Substitutions in a minibinder designed against methylmalonyl-CoA epimerase

The target is a bacterial methylmalonyl-CoA epimerase.

Target sequence: MDVTRIDQIAIAVHDLDDALEFYERAFGLTPEYRERVDSDGVEEAMLNVGGVYIQLLQATRDDSPIARYLAKNGPGLHHLGFGVDSVSGALEHLRDEGVALIDEAPRPGGGGHTVAFVHPKGTGGVLVELVEDPGESDANGH

Starting binder sequence: MRRSSPRYRAYKRLAEYLREELEELRELAERNGLSDDTVAVMLLEAGKRYARENGITVLTALDVYWFVDDVMDGEEEDFLDEIE

Here is the predicted structure of the unmutated complex.
């Protein structure tokens, strides 16, 4: 398995506008882009910091994974995204190593990326998202 | 979310199944010295299998993962009330 980068650090927040105002005021950071991801029940804002995204996540429905995180923990670090060259290859390797998985197969994620979540039991308590490296281009029109 | 929504109904069906499954898994865990973390992983696998076999496509595996967490803590009814 070849982790190529840290793609994002995902942070659950109650109110995306408030969080964005704070990050701009405190750290001078503004979002590269902001989008609603209905399949995941979130709105995300992506702040590029040295090639790593700070991903701020607000829930857009009550059963969103972000809403569940907030109800149990309040705002805070939700998950870590590792960039990999192949999500399917990474999942095969992790399964062979006996690492517990949430997603057993690659699936579409935000921005049209191929993703899969790894169970925190296998990572020492960290919810990890595998994010496949883009091919010729990604869905964000770069 | 309305109680008639496909997502609410999916959670409701899943809750009924997972509560029974959890009872069995906790008995197994007591006999074999398994941790709650191991039980949670086993319950997640059962929930994913149930959803697949019953055509529940409206929930992602991550949705099931978080809902299993609620079931493990006995909080699934509180969750269902919150998303009503």
């Amino acid at each position: 398995m070849d982790v190529t980068r840290i793609d994002q650090i995902a942070i659950a927040v109650h109110d995306l506008d408030d969080a964005l105002e704070f990050y701009e005021r405190a750290f001078g950071l503004t979002p590269e882009y902001r989008e609603r991801v209905d399949s995941d029940g979130v709105e995300e804002a992506m702040l590029n910091v040295g090639g790593v995204y700070i991903q701020l996540l607000q829930a857009t429905r009550d059963d969103s994974p972000i809403a569940r995180y907030l109800a149990k923990n309040g705002p805070g670090l939700h998950h870590l995204g590792f960039g990999v060259d192949s999500v399917s290859g990474a999942l095969e390797h992790l399964r062979d190593e006996g690492v517990a998985l949430i997603d057993e197969a690659p699936r579409p994620g935000g921005g049209g990326h191929t993703v899969a979540f790894v169970h925190p039991k296998g990572t020492g308590g960290v919810l990890v998202e595998l994010v496949e490296d883009p091919g010729e281009s990604d869905a964000n029109g770069h | 979310m309305r109680r008639s929504s496909p997502r609410y109904r999916a959670y409701k069906r899943l809750a009924e199944y997972l509560r029974e499954e959890l009872e069995e898994l906790r008995e197994l865990a007591e006999r074999n010295g398994l941790s709650d973390d191991t039980v949670a992983v086993m319950l997640l696998e059962a929930g994913k299998r149930y959803a697949r076999e019953n055509g529940i496509t409206v929930l992602t595996a991550l949705d099931v993962y978080w809902f299993v967490d609620d079931v493990m803590d006995g909080e699934e009814e509180d969750f269902l009330d919150e998303i009503e």

None of these binders has been made or assayed, and all structures and effects on binding are computed predictions.

Step 1 changes binder alanine 61 to proline, which is predicted to be tolerated. Either residue in helix 3 rests against target Ile102 and Asp103, suggesting that the compact ring fits where the methyl group does. Binder Asp73 loses its salt bridge to target Lys72. The starting design remains the reference, the best design so far, on which each step is made.

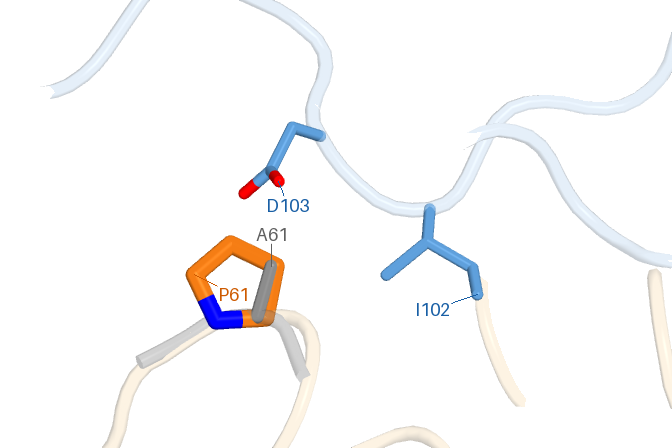
Binder alanine 61 to proline beside target Ile102 and Asp103, with the old side chain gray, the new one orange and target residues blue. The close-ups each come from a single predicted structure, whose polar contacts are dashed; only those that persist from model to model count as bonds in the text.

Step 2 changes binder aspartate 63 to glutamate, and predicted affinity rises. The aspartate, in helix 3, only grazes target Arg61, Asp63 and Pro65. Glutamate forms a salt bridge with that arginine and packs against the proline, although it lies near the like charge of target Asp63. Its extra methylene probably supplies the necessary reach. Elsewhere, target Lys72 loses its packing with binder Asp69 and its salt bridge with binder Asp73. This design becomes the reference.

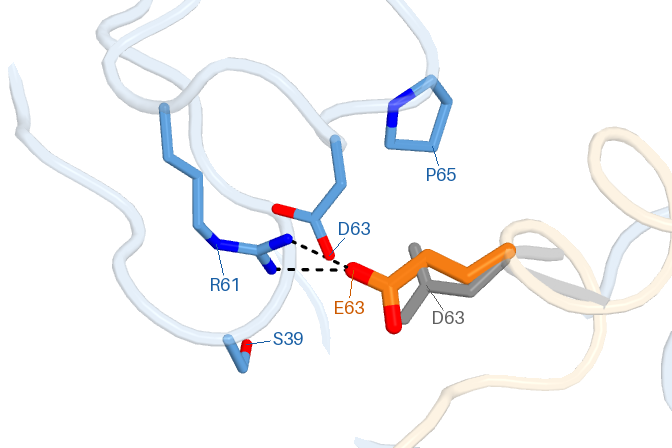
Binder aspartate 63 to glutamate, with target Ser39, Arg61, Asp63 and Pro65.

Step 3 combines arginine 52 to asparagine with alanine 61 to valine in the binder, and the modelled interaction gets much weaker. Position 52, in helix 2, has no stable target contact in either form. Val61 keeps target Ile102 but loses Asp103, and binder Leu62 loses target Leu127. Branched valine may fit this spot poorly, though the two effects cannot be separated. Neither substitution is kept.

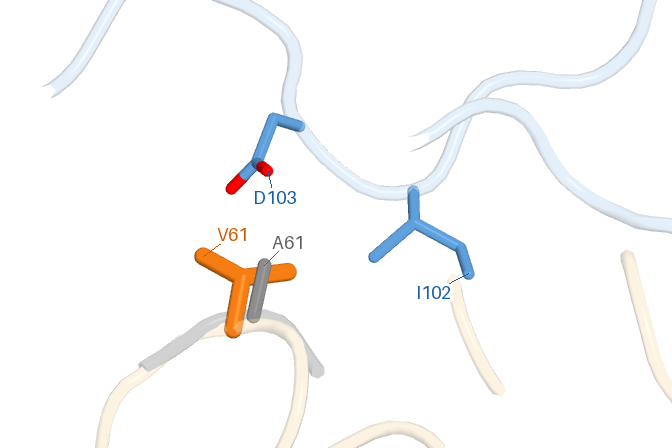
Binder alanine 61 to valine, with target Ile102 and Asp103.

Step 4 tries binder alanine 61 to proline with Glu63 now present, and predicted affinity is essentially unchanged. Proline again preserves the contacts with target Ile102 and Asp103, and the reference keeps alanine.

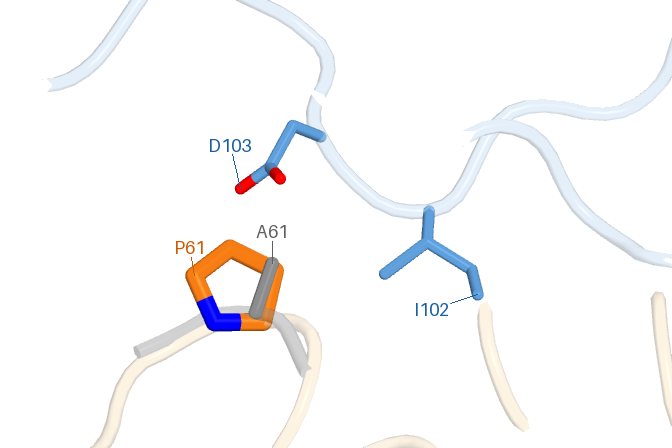
Binder alanine 61 to proline, next to target Ile102 and Asp103.

Step 5 changes binder aspartate 37 to histidine and tyrosine 65 to valine, a pair predicted to be severely damaging. In the reference, Asp37 in helix 2 lies against target Lys121, and Tyr65 in helix 3 covers target Ile102, His119 and Pro120. The variant cannot be placed reliably on the target, so its contacts are unknown. Loss of the broad aromatic ring is a plausible cause, but the histidine may contribute. Both are discarded.

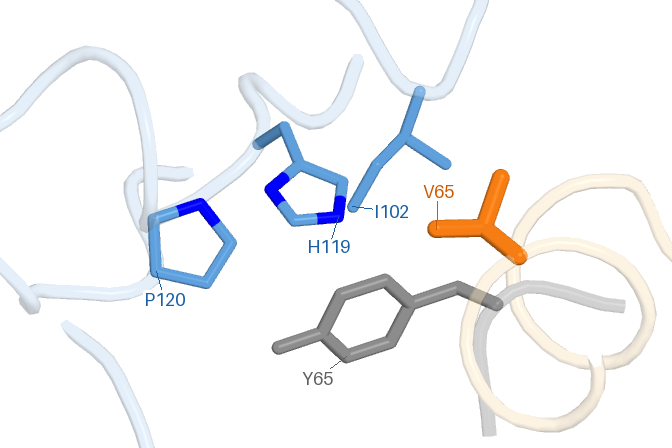
Binder tyrosine 65 to valine, with target Ile102, His119 and Pro120.

In step 6, binder leucine 44 goes to phenylalanine and arginine 52 to tyrosine, and predicted affinity falls. Phe44, in helix 2, retains the leucine's contact with target Ile102 and adds target His119, which binder Val41 no longer touches. Position 52 still has no lasting contact, while binder Asp37 gains a salt bridge to target Lys121. The ring may displace a useful neighbour, although either substitution could be responsible. The reference stands.

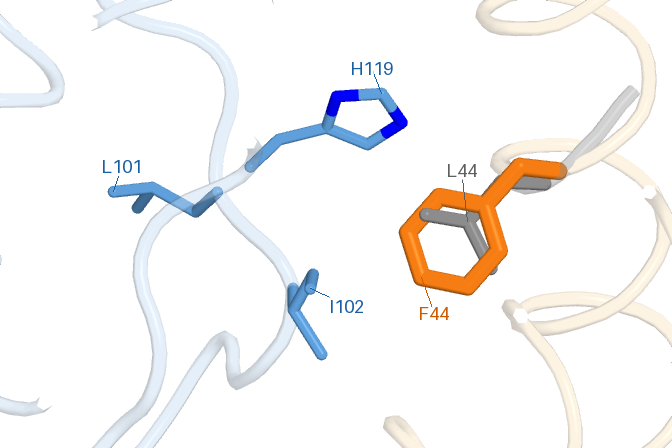
Binder leucine 44 to phenylalanine, with target Leu101, Ile102 and His119.

Step 7 converts binder phenylalanine 79 to glutamate, and predicted affinity falls sharply. From helix 4, the ring packs against target Asp63 and Arg68, whereas glutamate holds no stable contact. Binder Tyr11 also loses its hold on target Asp63, and binder Lys48 its hydrogen bond to the backbone of target Leu101, although binder Asp73 regains target Lys72. A carboxylate probably cannot replace the ring's packing surface and may be repelled by target Asp63. Phenylalanine is retained.

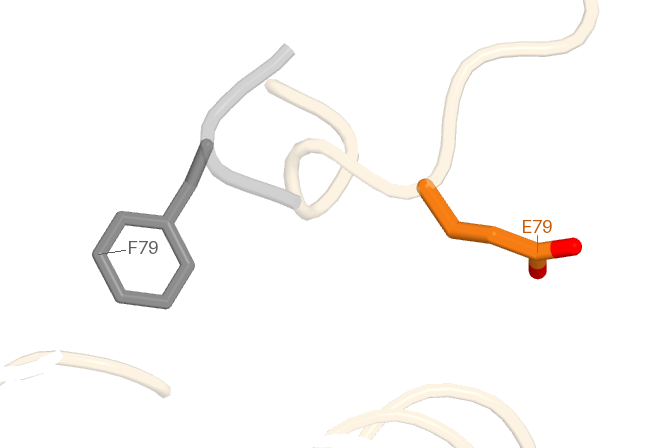
Binder phenylalanine 79 to glutamate, with the old binder overlaid on the new pose and no target residue near enough to draw.

Step 8 takes binder glutamate 63 to serine, and the modelled interaction gets weaker. Serine only brushes target Asp63 and Pro65, and the salt bridge to target Arg61 disappears. Together with step 2, this suggests that the position needs both length and negative charge. Glu63 stays.

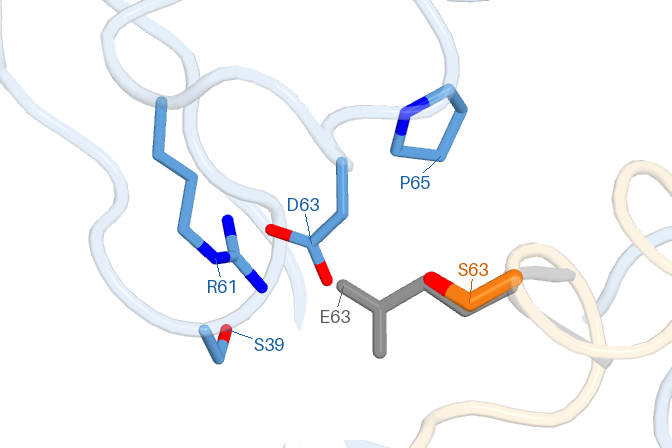
Binder glutamate 63 to serine, with target Ser39, Arg61, Asp63 and Pro65.

Step 9 pairs glutamate 45 to aspartate with tryptophan 66 to valine in the binder, and is predicted to be advantageous. Position 45, in helix 2, remains near the like charge of target Glu104. In helix 3, valine keeps the tryptophan's contacts with target Pro65 and Arg68 but gives up target Tyr69 and Lys72, and binder Leu62 loses target Leu127. These contacts do not explain the gain. A shorter acid might ease repulsion, or valine might relieve crowding, but neither is tested alone. Both substitutions enter the reference.

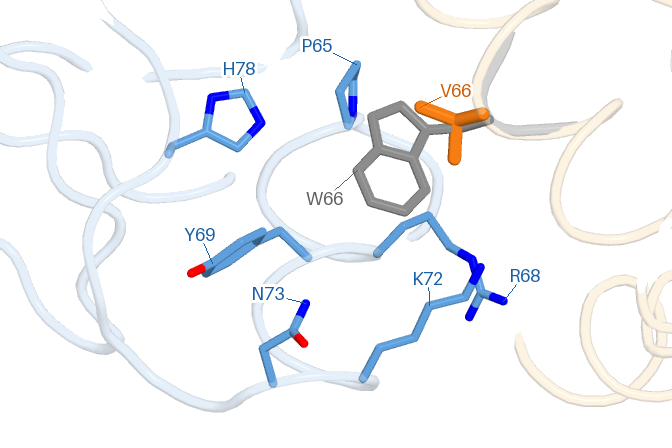
Binder tryptophan 66 to valine, with target residues including Pro65, Arg68, Tyr69 and Lys72.

Step 10, binder tyrosine 11 to arginine, is predicted to be damaging. Arginine in helix 1 still touches target Asp63, but loses the tyrosine's hydrogen bond and forms no salt bridge in its place. Binder Glu82 also loses its salt bridge to target Arg68, and binder Ile83 its contact with target Asp63. Geometry seems to matter more here than opposite charge, and Tyr11 is kept.

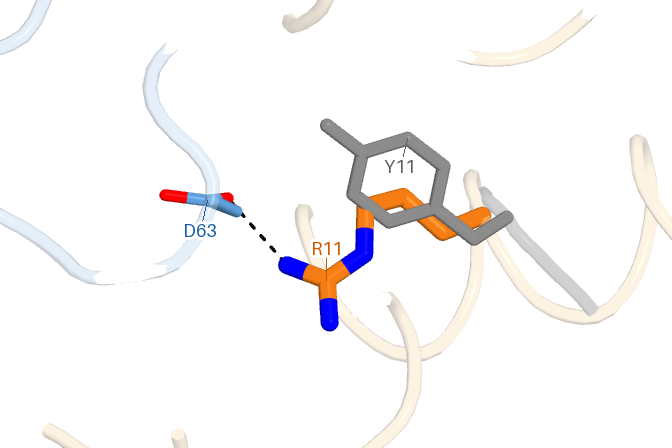
Binder tyrosine 11 to arginine, with target Asp63.

Step 11 changes binder arginine 9 to glutamine and alanine 61 to proline, leaving the modelled interaction about as strong as before. Position 9, in helix 1, engages the target in neither form, and proline keeps the alanine's contacts with target Ile102 and Asp103. Neither substitution is carried forward.

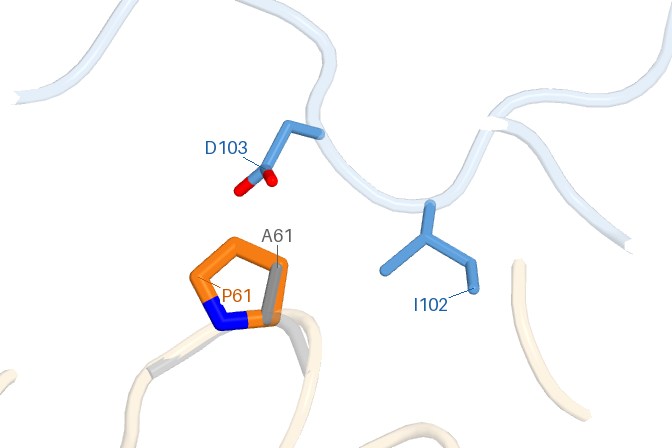
Binder alanine 61 to proline, shown with target Ile102 and Asp103.

Step 12 applies binder alanine 61 to proline alone, and it is predicted to be tolerated. Packing against target Ile102 and Asp103 is the same, and comparison with step 11 suggests that the glutamine there has little effect. The reference is unchanged.

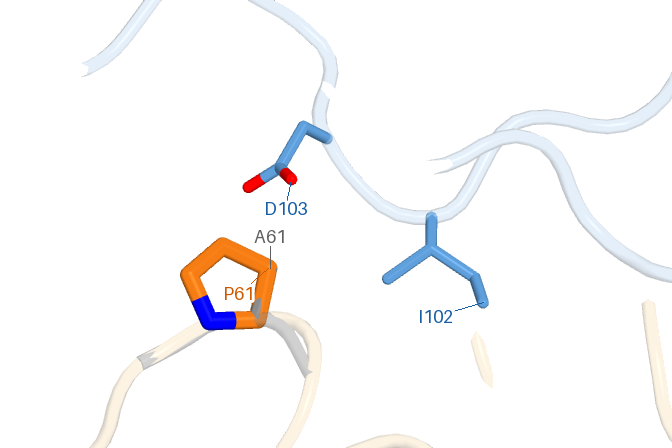
Binder alanine 61 to proline, alongside target Ile102 and Asp103.

With step 13, binder aspartate 37 to alanine, predicted affinity falls. Both residues touch target Lys121, so the contacts show no clear cause. The acid may attract that lysine even without a persistent salt bridge. Asp37 is retained.

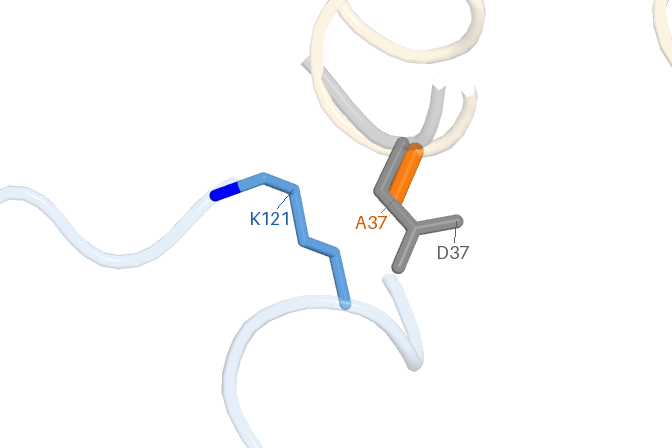
Binder aspartate 37 to alanine, with target Lys121.

Step 14 changes binder glutamate 23 to arginine, and predicted affinity holds level. Neither side chain at this helix 1 position makes a lasting target contact, which probably explains why reversing the charge matters so little. The substitution is not adopted.

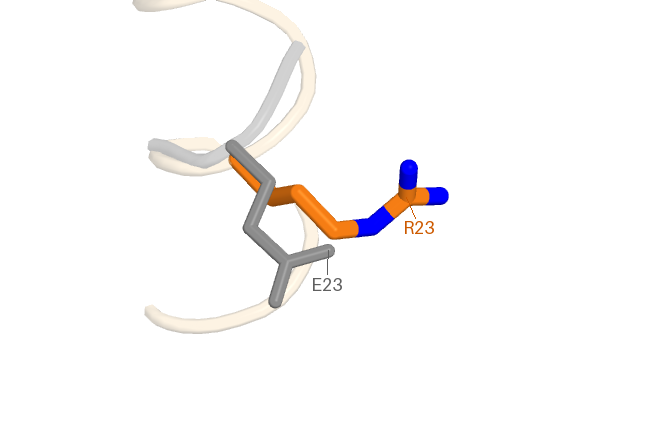
Binder glutamate 23 to arginine, with no target residue near enough to draw.

Step 15 changes binder arginine 7 to glutamate, and the modelled interaction weakens. The arginine, in helix 1, forms a salt bridge with target Asp63 despite lying near target Arg61. Glutamate scarcely reaches that aspartate, and binder Tyr11 loses its hydrogen bond to it. The salt bridge apparently outweighs any repulsion between the arginines, and Arg7 stays.

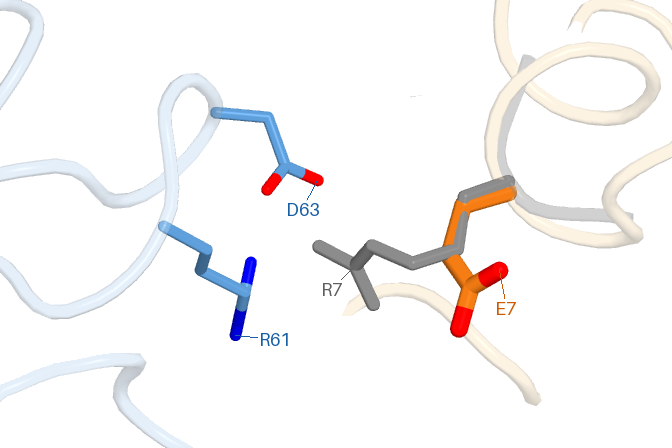
Binder arginine 7 to glutamate, with target Arg61 and Asp63.

Step 16, binder tyrosine 65 to leucine, is predicted to be severely damaging. Packing against target Ile102, His119 and Pro120 is lost, leucine finds no stable partner, and the binder adopts a different pose. Hydrophobicity alone therefore seems insufficient. In line with step 5, the large, flat tyrosine may be what seats the binder here. The substitution is rejected.

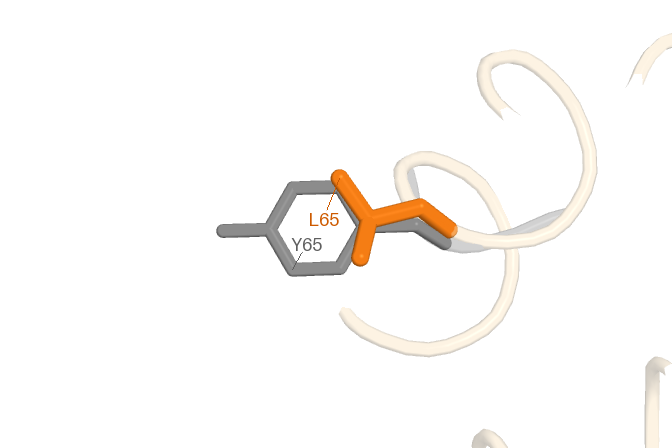
Binder tyrosine 65 to leucine, with the old binder overlaid on the new pose and no target residue near enough to draw.

Step 17 takes binder leucine 44 to tryptophan, and predicted affinity falls steeply. Tryptophan keeps target Ile102, reaches target His119 and hydrogen bonds to the backbone of target Leu101, and some contacts appear elsewhere. However, binder Val41 loses that histidine and binder Lys48 loses its bond to the same backbone. As with phenylalanine, the larger side chain seems to take over its neighbours' partners. Leu44 is retained.

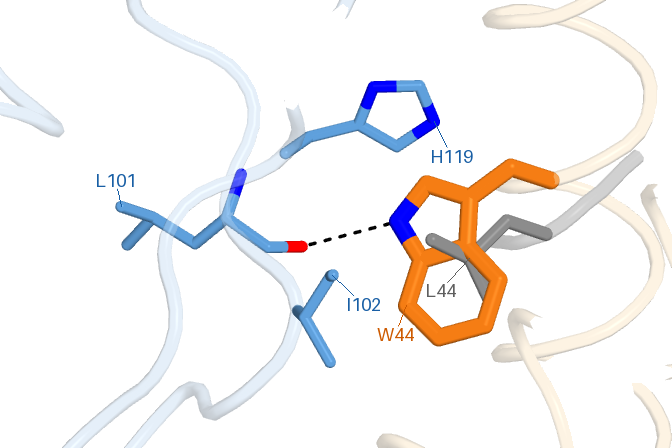
Binder leucine 44 to tryptophan, with target Leu101, Ile102 and His119.

The best design is the reference from step 9, which carries glutamate 45 to aspartate, aspartate 63 to glutamate and tryptophan 66 to valine. Its modelled interaction is much stronger than that of the starting design, and its interface is predicted with confidence.

Final binder sequence: MRRSSPRYRAYKRLAEYLREELEELRELAERNGLSDDTVAVMLLDAGKRYARENGITVLTALEVYVFVDDVMDGEEEDFLDEIE

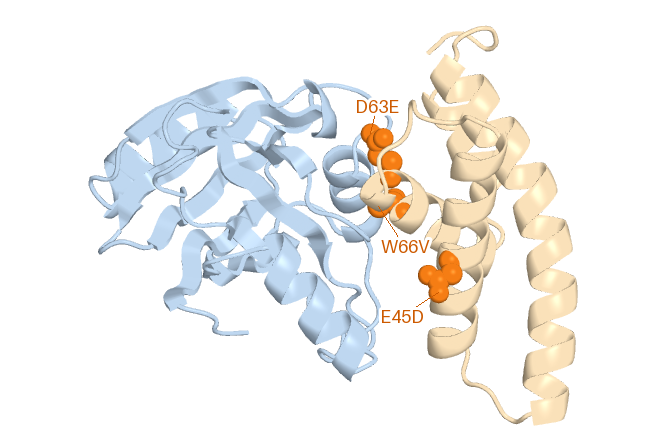
The final complex, with the target pale blue, the binder pale orange and the side chains that differ from the start as orange spheres.

The predictions favor a binder that covers the patch around target Ile102, Phe117, His119 and Pro120 with closely fitted side chains: tyrosine at binder position 65, leucine at 44 and alanine or proline at 61, supported by Val41 and Leu62. Around target Asp63, they favor a salt bridge from binder Arg7, a hydrogen bond from Tyr11 and aromatic packing from Phe79. Binder Val66, against target Pro65 and Arg68, is favored in combination with binder Asp45.

Nearby basic residues are met by acids, with binder Glu63 reaching target Arg61 and binder Asp37 beside target Lys121. The model also pairs binder Asp69, Asp70 and Glu82 with target Lys72 or Arg68, and binder Lys48 with target Glu104, although these positions are not varied. The predictions argue against replacing the aromatic residues at binder positions 11, 65 and 79, placing a bulky ring at 44, reversing the charge at 7, or removing the acids at 37 and 63.